# Shaping a nanobody against a MoaD/ThiS family protein

How can a binder cover greasy side chains without stranding the polar groups among them? That is the problem posed by this MoaD/ThiS family protein from Bacteroidota, where the site mixes leucines and valines with acidic residues on helices, strands and loops.

Target: MKIHVYARLKDYFQPEFEVAGEHVRNTDELKALLLTLNDKAGEILSSCRFAVEEGFIDNEFKLNEYDTVVIIPPSSGG

Starting nanobody: QVQLVESGGGSVQPGGSLRLSCVVSGYTSIFVAVGWFRQVPGKGLEWVSGIQWADGNTYYADSVKGRFTISQDNAKNTVYLQMNSLKPEDTAMYYCAAALTDTETGKLSFYWGKGTQVTVSS

Backbone model:
Amino acid sequence: MKIHVYARLKDYFQPEFEVAGEHVRNTDELKALLLTLNDKAGEILSSCRFAVEEGFIDNEFKLNEYDTVVIIPPSSGG
Amino acid sequence: QVQLVESGGGSVQPGGSLRLSCVVSGYTSIFVAVGWFRQVPGKGLEWVSGIQWADGNTYYADSVKGRFTISQDNAKNTVYLQMNSLKPEDTAMYYCAAALTDTETGKLSFYWGKGTQVTVSS
């Protein structure tokens, strides 16, 4: 599973990285794994949106090892 | 190749304690972080705790704060999870995961252990 982060999320994570998808099946689990990488990202991660090729997703979407997940931080209002 | 081996699981009564260990070996990359996760049959993976390798900073899920303590021994490439005041709802398979950056490509990857069972029952 490939992860792409944008905008100010690049202050917390590398722009692109891979996660072994066998244990990460939804966005809540993905956020938990990202907190392991950087504990200071909790607040910004709580406000992020997640997307795959087909569009924005919520926690009921089942991720798999071949997905590319894009993580988009909240807009700063303009 | 990277290998993670958990140990220290077992059965205890409510209010008891266990100490989990995660030994990481076979790596040629830079360690970034190590985390503990748990999974109850029929439920998804839940994050428990994490530790930043370089500065030793620790953080916890709300459900375990004050009861669990994560720590590291850099000389042994080992991470510990001290679990006190255990509750039946802490029953799960516990996995450690290590985040490493490949020095050649700069790619970050997570590696998982096989898990160790913790059972809390009266």

Every structure and every verdict on binding here comes from a computed prediction of the interface, not from measurement. Residues are numbered sequentially along each chain, not by an antibody scheme. All substitutions are in the binder, and each round is compared with the parent sequence, the best design so far.

## 1. What do Q52Y and Y59L do?

Both sit in CDR2. Q52 hydrogen-bonds to the backbone of target T36 and L37, while Y59 bonds to the backbone of target L35 and T36 and packs against those residues and D39. The pair is expected to hurt. No reliable pose emerges, so the loss of those bonds is only a possible cause.

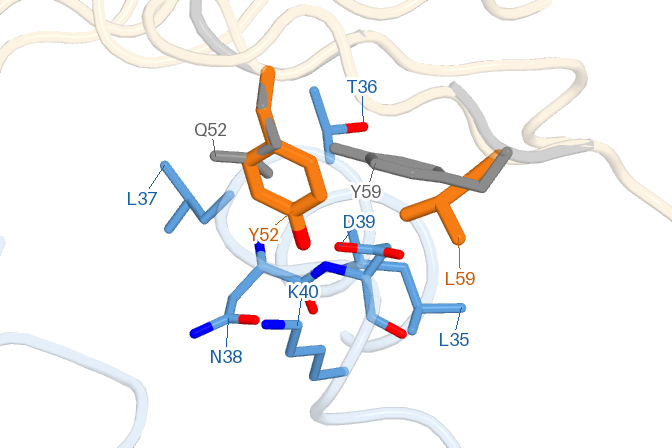
Q52Y and Y59L are overlaid on the parent's pose near target L35 to K40, with old side chains gray, new ones orange and target residues blue. The close-ups each come from a single predicted structure, whose polar contacts are dashed; only those that persist from model to model count as bonds in the text.

## 2. How do Y59K and F110E fare?

Y59 is the same CDR2 tyrosine, and F110 in CDR3 rests on target V19, L33, T36 and L37. This variant is also expected to hurt, and its placement is uncertain. Burying a glutamate among those mostly nonpolar groups would plausibly be costly.

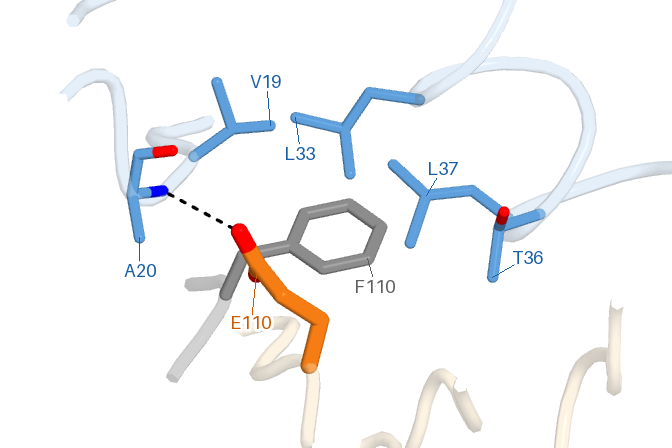
F110E is shown with target V19, A20, L33, T36 and L37.

## 3. What comes of Q52M and T101I?

Q52 supplies its backbone hydrogen bonds, while T101 in CDR3 only grazes target Q14. These substitutions are expected to hurt. Methionine cannot replace glutamine as a hydrogen-bond donor, but without a trustworthy pose the cause stays open.

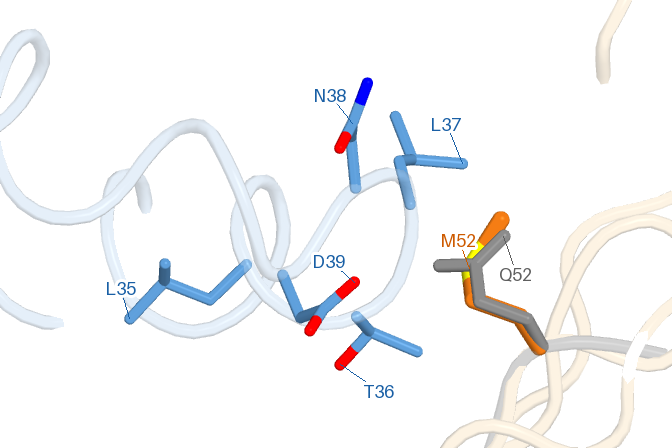
Q52M is overlaid on the parent's pose beside target L35 to D39.

## 4. What about G35L with F110M?

Binder G35 in CDR1 brushes target T36, and F110 covers the nonpolar patch. The change is expected to hurt, leaving no dependable pose. Leucine may crowd a tight spot, or flexible methionine may fill the patch less well than a ring.

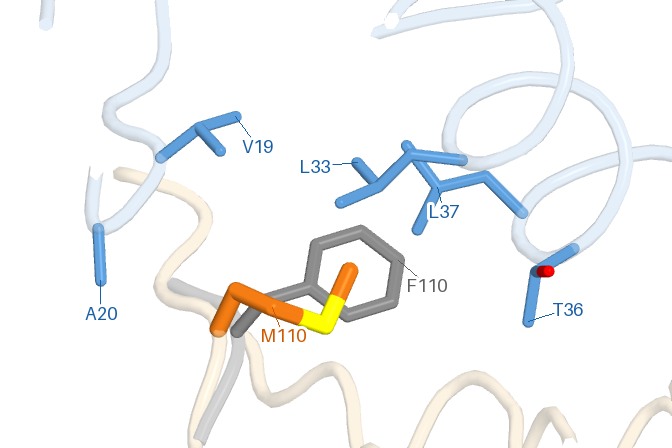
F110M is overlaid on the parent's pose near target V19, L33, T36 and L37.

## 5. What follows from G35T and L108W?

G35 lies just within reach of target T36. L108 in CDR3 packs against target Q14, F17 and L37 and pairs its backbone with E18. Predicted binding is about the same, so the parent sequence stays.

Binder T35 packs and hydrogen-bonds with target T36, and W108 adds a bond to target Q14. The pose shifts, however, and the framework loses hydrogen bonds to target E29 and T36 and packing on L33. Gains and losses seem to cancel.

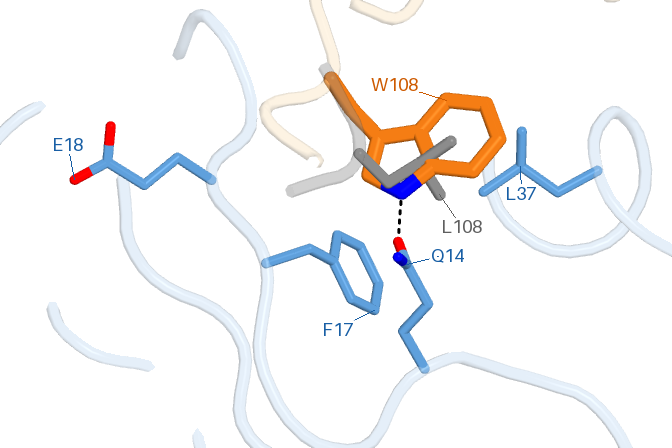
L108W is shown with target Q14, F17, E18 and L37.

## 6. How do A33Y and Y59W compare?

Binder A33 in CDR1 sits against target T36, which Y59 also touches. Enlarging both is expected to hurt. The complex cannot be placed with confidence, perhaps because the larger rings crowd the target's helix.

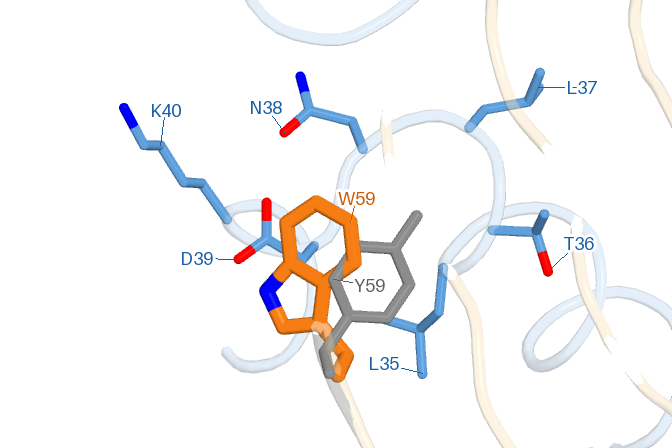
Y59W is overlaid on the parent's pose near target L35 to K40.

## 7. What happens with V32L and Q52K?

Binder V32 in CDR1 skims target L37, and Q52 bonds to the backbone there and at T36. Together the substitutions are expected to help, and both enter the parent sequence.

Binder L32 and K52 now pack on target L37, and K52 keeps a hydrogen bond to its backbone. The pose shifts, bringing binder A99 onto target L37, W47 onto D39 and L108 onto V19, while framework contacts with target E29 and L33 are lost. Better coverage of the leucine may explain the gain.

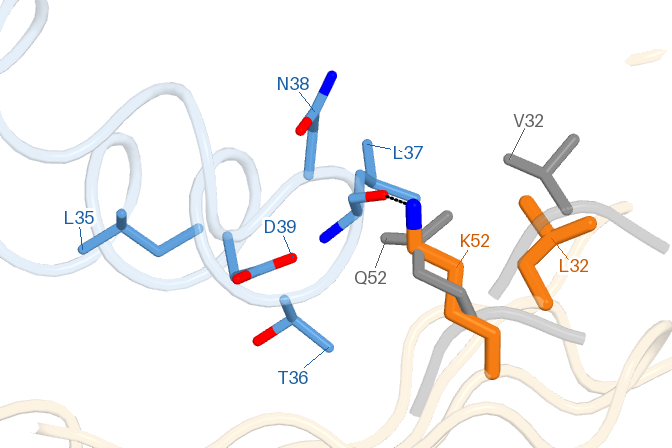
Q52K and V32L are shown beside target L35 to D39.

## 8. Where do Y59G and A99I lead?

In the new pose Y59 packs only on target D39, and A99 in CDR3 on target L37. This pair is expected to help and is carried forward.

I99 spans target L33, T36 and L37, G59 hardly reaches D39, and binder K107 gains packing on target V19. Isoleucine's branched hydrocarbon probably fills space that alanine leaves empty, though removing the tyrosine may also contribute.

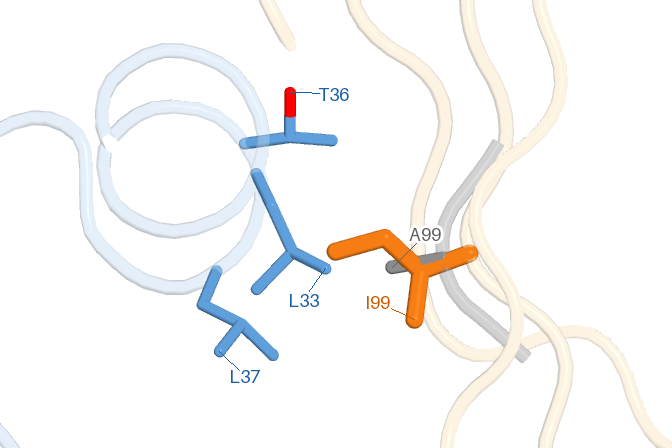
A99I is shown with target L33, T36 and L37.

## 9. What is the effect of L32V and S109Q?

Binder L32 no longer has a steady contact, and S109 in CDR3 lightly touches target A20. The variant is expected to help, so it becomes the parent sequence.

The restored V32 only grazes target L37. Q109 packs against target H23, and the backbone of binder F110 gains a hydrogen bond to that histidine, although K107 leaves target A20. The longer glutamine may help settle CDR3 against H23.

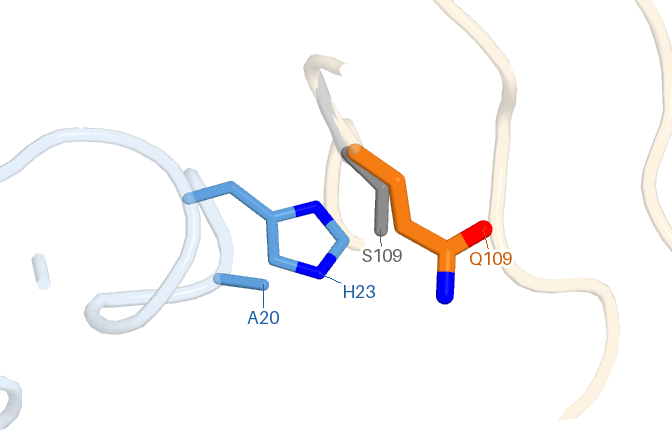
S109Q is shown with target A20 and H23.

## 10. Do A54D and D102S matter?

Neither A54 in CDR2 nor D102 in CDR3 has a lasting contact with the target. The predicted outcome is essentially unchanged, and neither substitution is kept. The new residues also stay clear of the target, which likely explains the indifference.

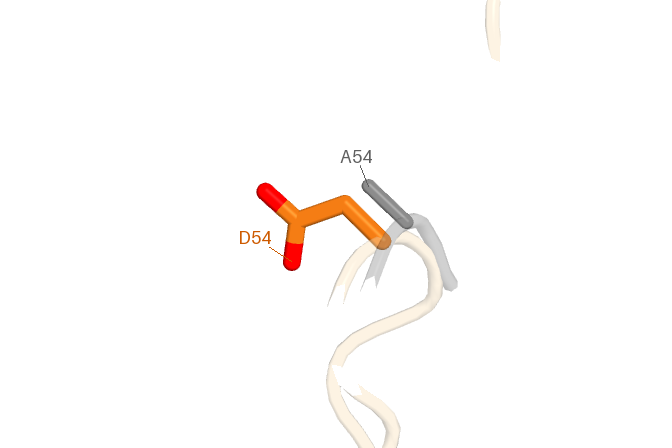
A54D is shown with no target residue close enough to draw.

## 11. What do K52W and K107V bring?

K52 now only brushes target L37 and N38. K107 in CDR3 packs on target E18 and V19 and forms a salt bridge with E65. The exchange is expected to hurt badly.

W52 gains packing and bonds to the target's backbone, and V107 packs on target E18, V19 and A20. But the salt bridge disappears, as does the hold of Q109 and F110 on target H23. Those losses apparently outweigh the added contacts.

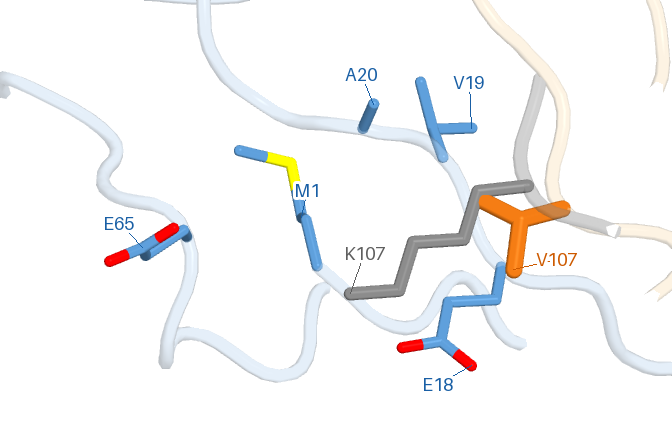
K107V is shown with target M1, E18, V19, A20 and E65.

## 12. How does the site respond to A33L and G35V?

Both small CDR1 residues face target T36, with A33 the more firmly in contact. These substitutions are expected to hurt greatly, and no credible pose results. Crowding at binder position 33 would fit round 6. Position 35 is harder to blame, since it accepts similarly sized threonine in round 5.

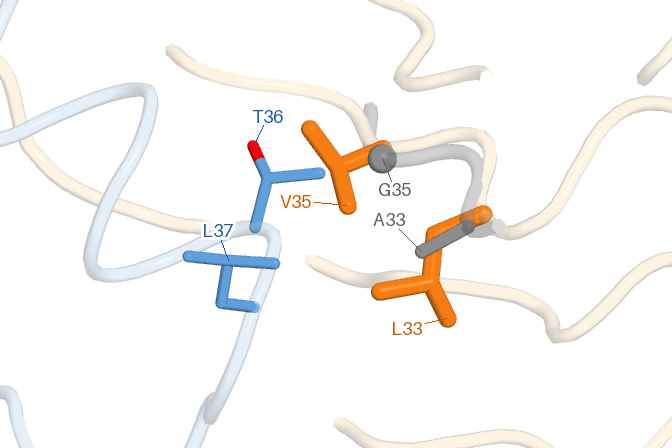
A33L and G35V are shown with target T36 and L37.

## 13. What results from I99A and K107N?

I99 covers target L33, T36 and L37, while K107 lies along E18 and V19 and pairs with E65. Replacing both is expected to hurt severely.

A99 scarcely reaches target L37, and N107 scarcely reaches E18. The pose shifts toward more framework packing, but L108 loses target V19 and its backbone bond with A20, and Q109 leaves target H23. The shorter side chains probably loosen CDR3 as a whole.

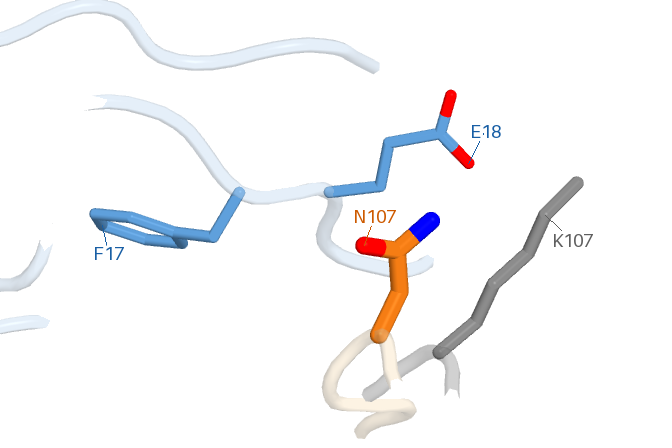
K107N is shown near target F17 and E18, with the old binder laid onto the new pose.

## 14. What should we make of G59Y and F110L?

G59 is barely in contact with target D39. F110 now packs on target V24, A32 and L33, with its backbone bonded to H23. This combination is expected to hurt considerably.

Y59 packs on target D39 again, and L110 keeps the backbone bond while trading target A32 for E29. Such modest contact changes do not explain so large a drop. Leucine may fit less snugly, or tyrosine may suit this pose poorly.

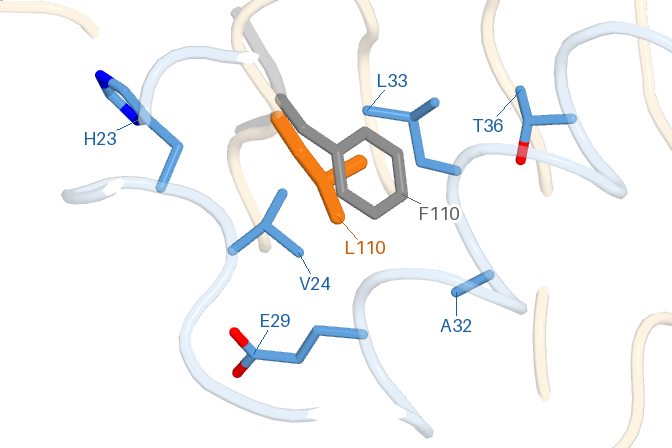
F110L is shown with target H23, V24, E29, A32, L33 and T36.

## 15. What happens with A33E and I99N?

Binder A33 and I99 both press on target T36, and I99 also meets target L33 and L37. The substitutions are expected to hurt a great deal, and no convincing pose is found. Charged and polar groups would likely give up water here without finding enough partners.

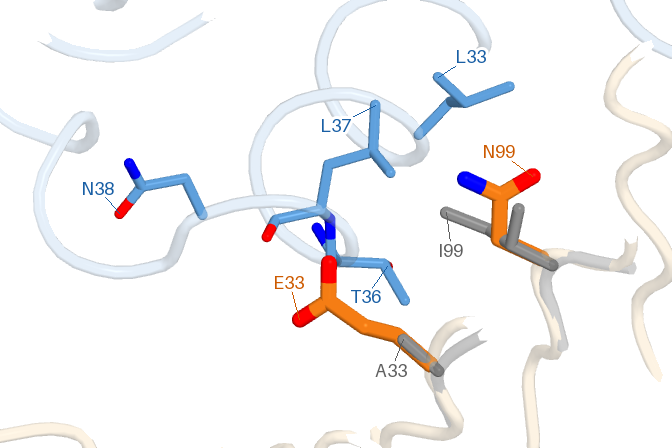
I99N and A33E are overlaid on the parent's pose near target L33, T36, L37 and N38.

## 16. How do G59D and F110G fare?

G59 lies near target D39, and F110 sits against target V24, A32 and L33. The pair is expected to hurt sharply, leaving the pose unresolved. Glycine would vacate the ring's space, and aspartate could repel D39.

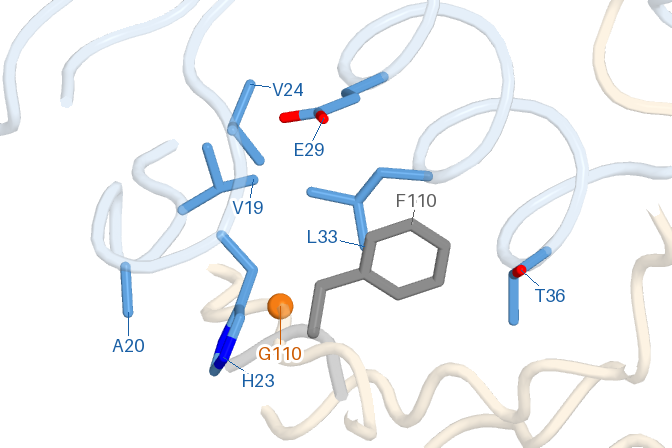
F110G is shown with target V19, A20, H23, V24, E29, L33 and T36.

## What does this target want from a binder?

The best design comes from round 9 and carries Q52K, Y59G, A99I and S109Q. It is predicted to bind far better than the start, with moderate confidence in the interface.

Final nanobody: QVQLVESGGGSVQPGGSLRLSCVVSGYTSIFVAVGWFRQVPGKGLEWVSGIKWADGNTGYADSVKGRFTISQDNAKNTVYLQMNSLKPEDTAMYYCAAILTDTETGKLQFYWGKGTQVTVSS

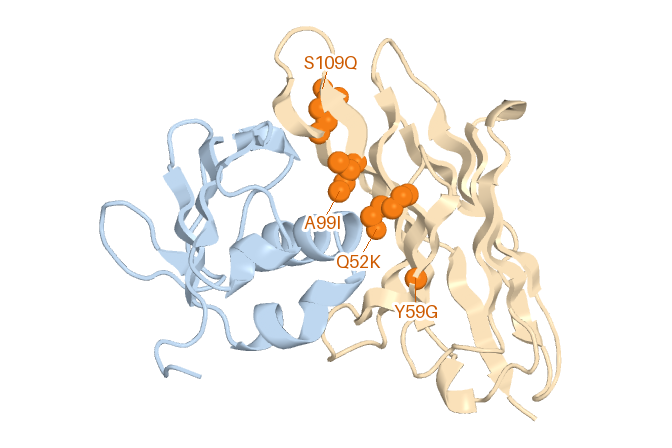
The final complex shows the target in pale blue, the binder in pale orange and side chains that differ from the start as orange spheres.

Because substitutions come in pairs, individual credit remains an inference. The predictions favor an interface carried by CDR3, with branched, nonpolar I99 over target L33, T36 and L37 and aromatic F110 against target V24, A32 and L33. They also favor a long, positive K107 reaching target E65, Q109 beside target H23, and L108 packing on target F17, V19 and L37 while its backbone pairs with E18 and A20.

Outside CDR3, they favor a small residue at binder position 33, lysine at 52 and, in the final pose, glycine at 59. They argue against bulk or charge at 33, small or polar residues at 99, and giving up either the charge at 107 or the ring at 110.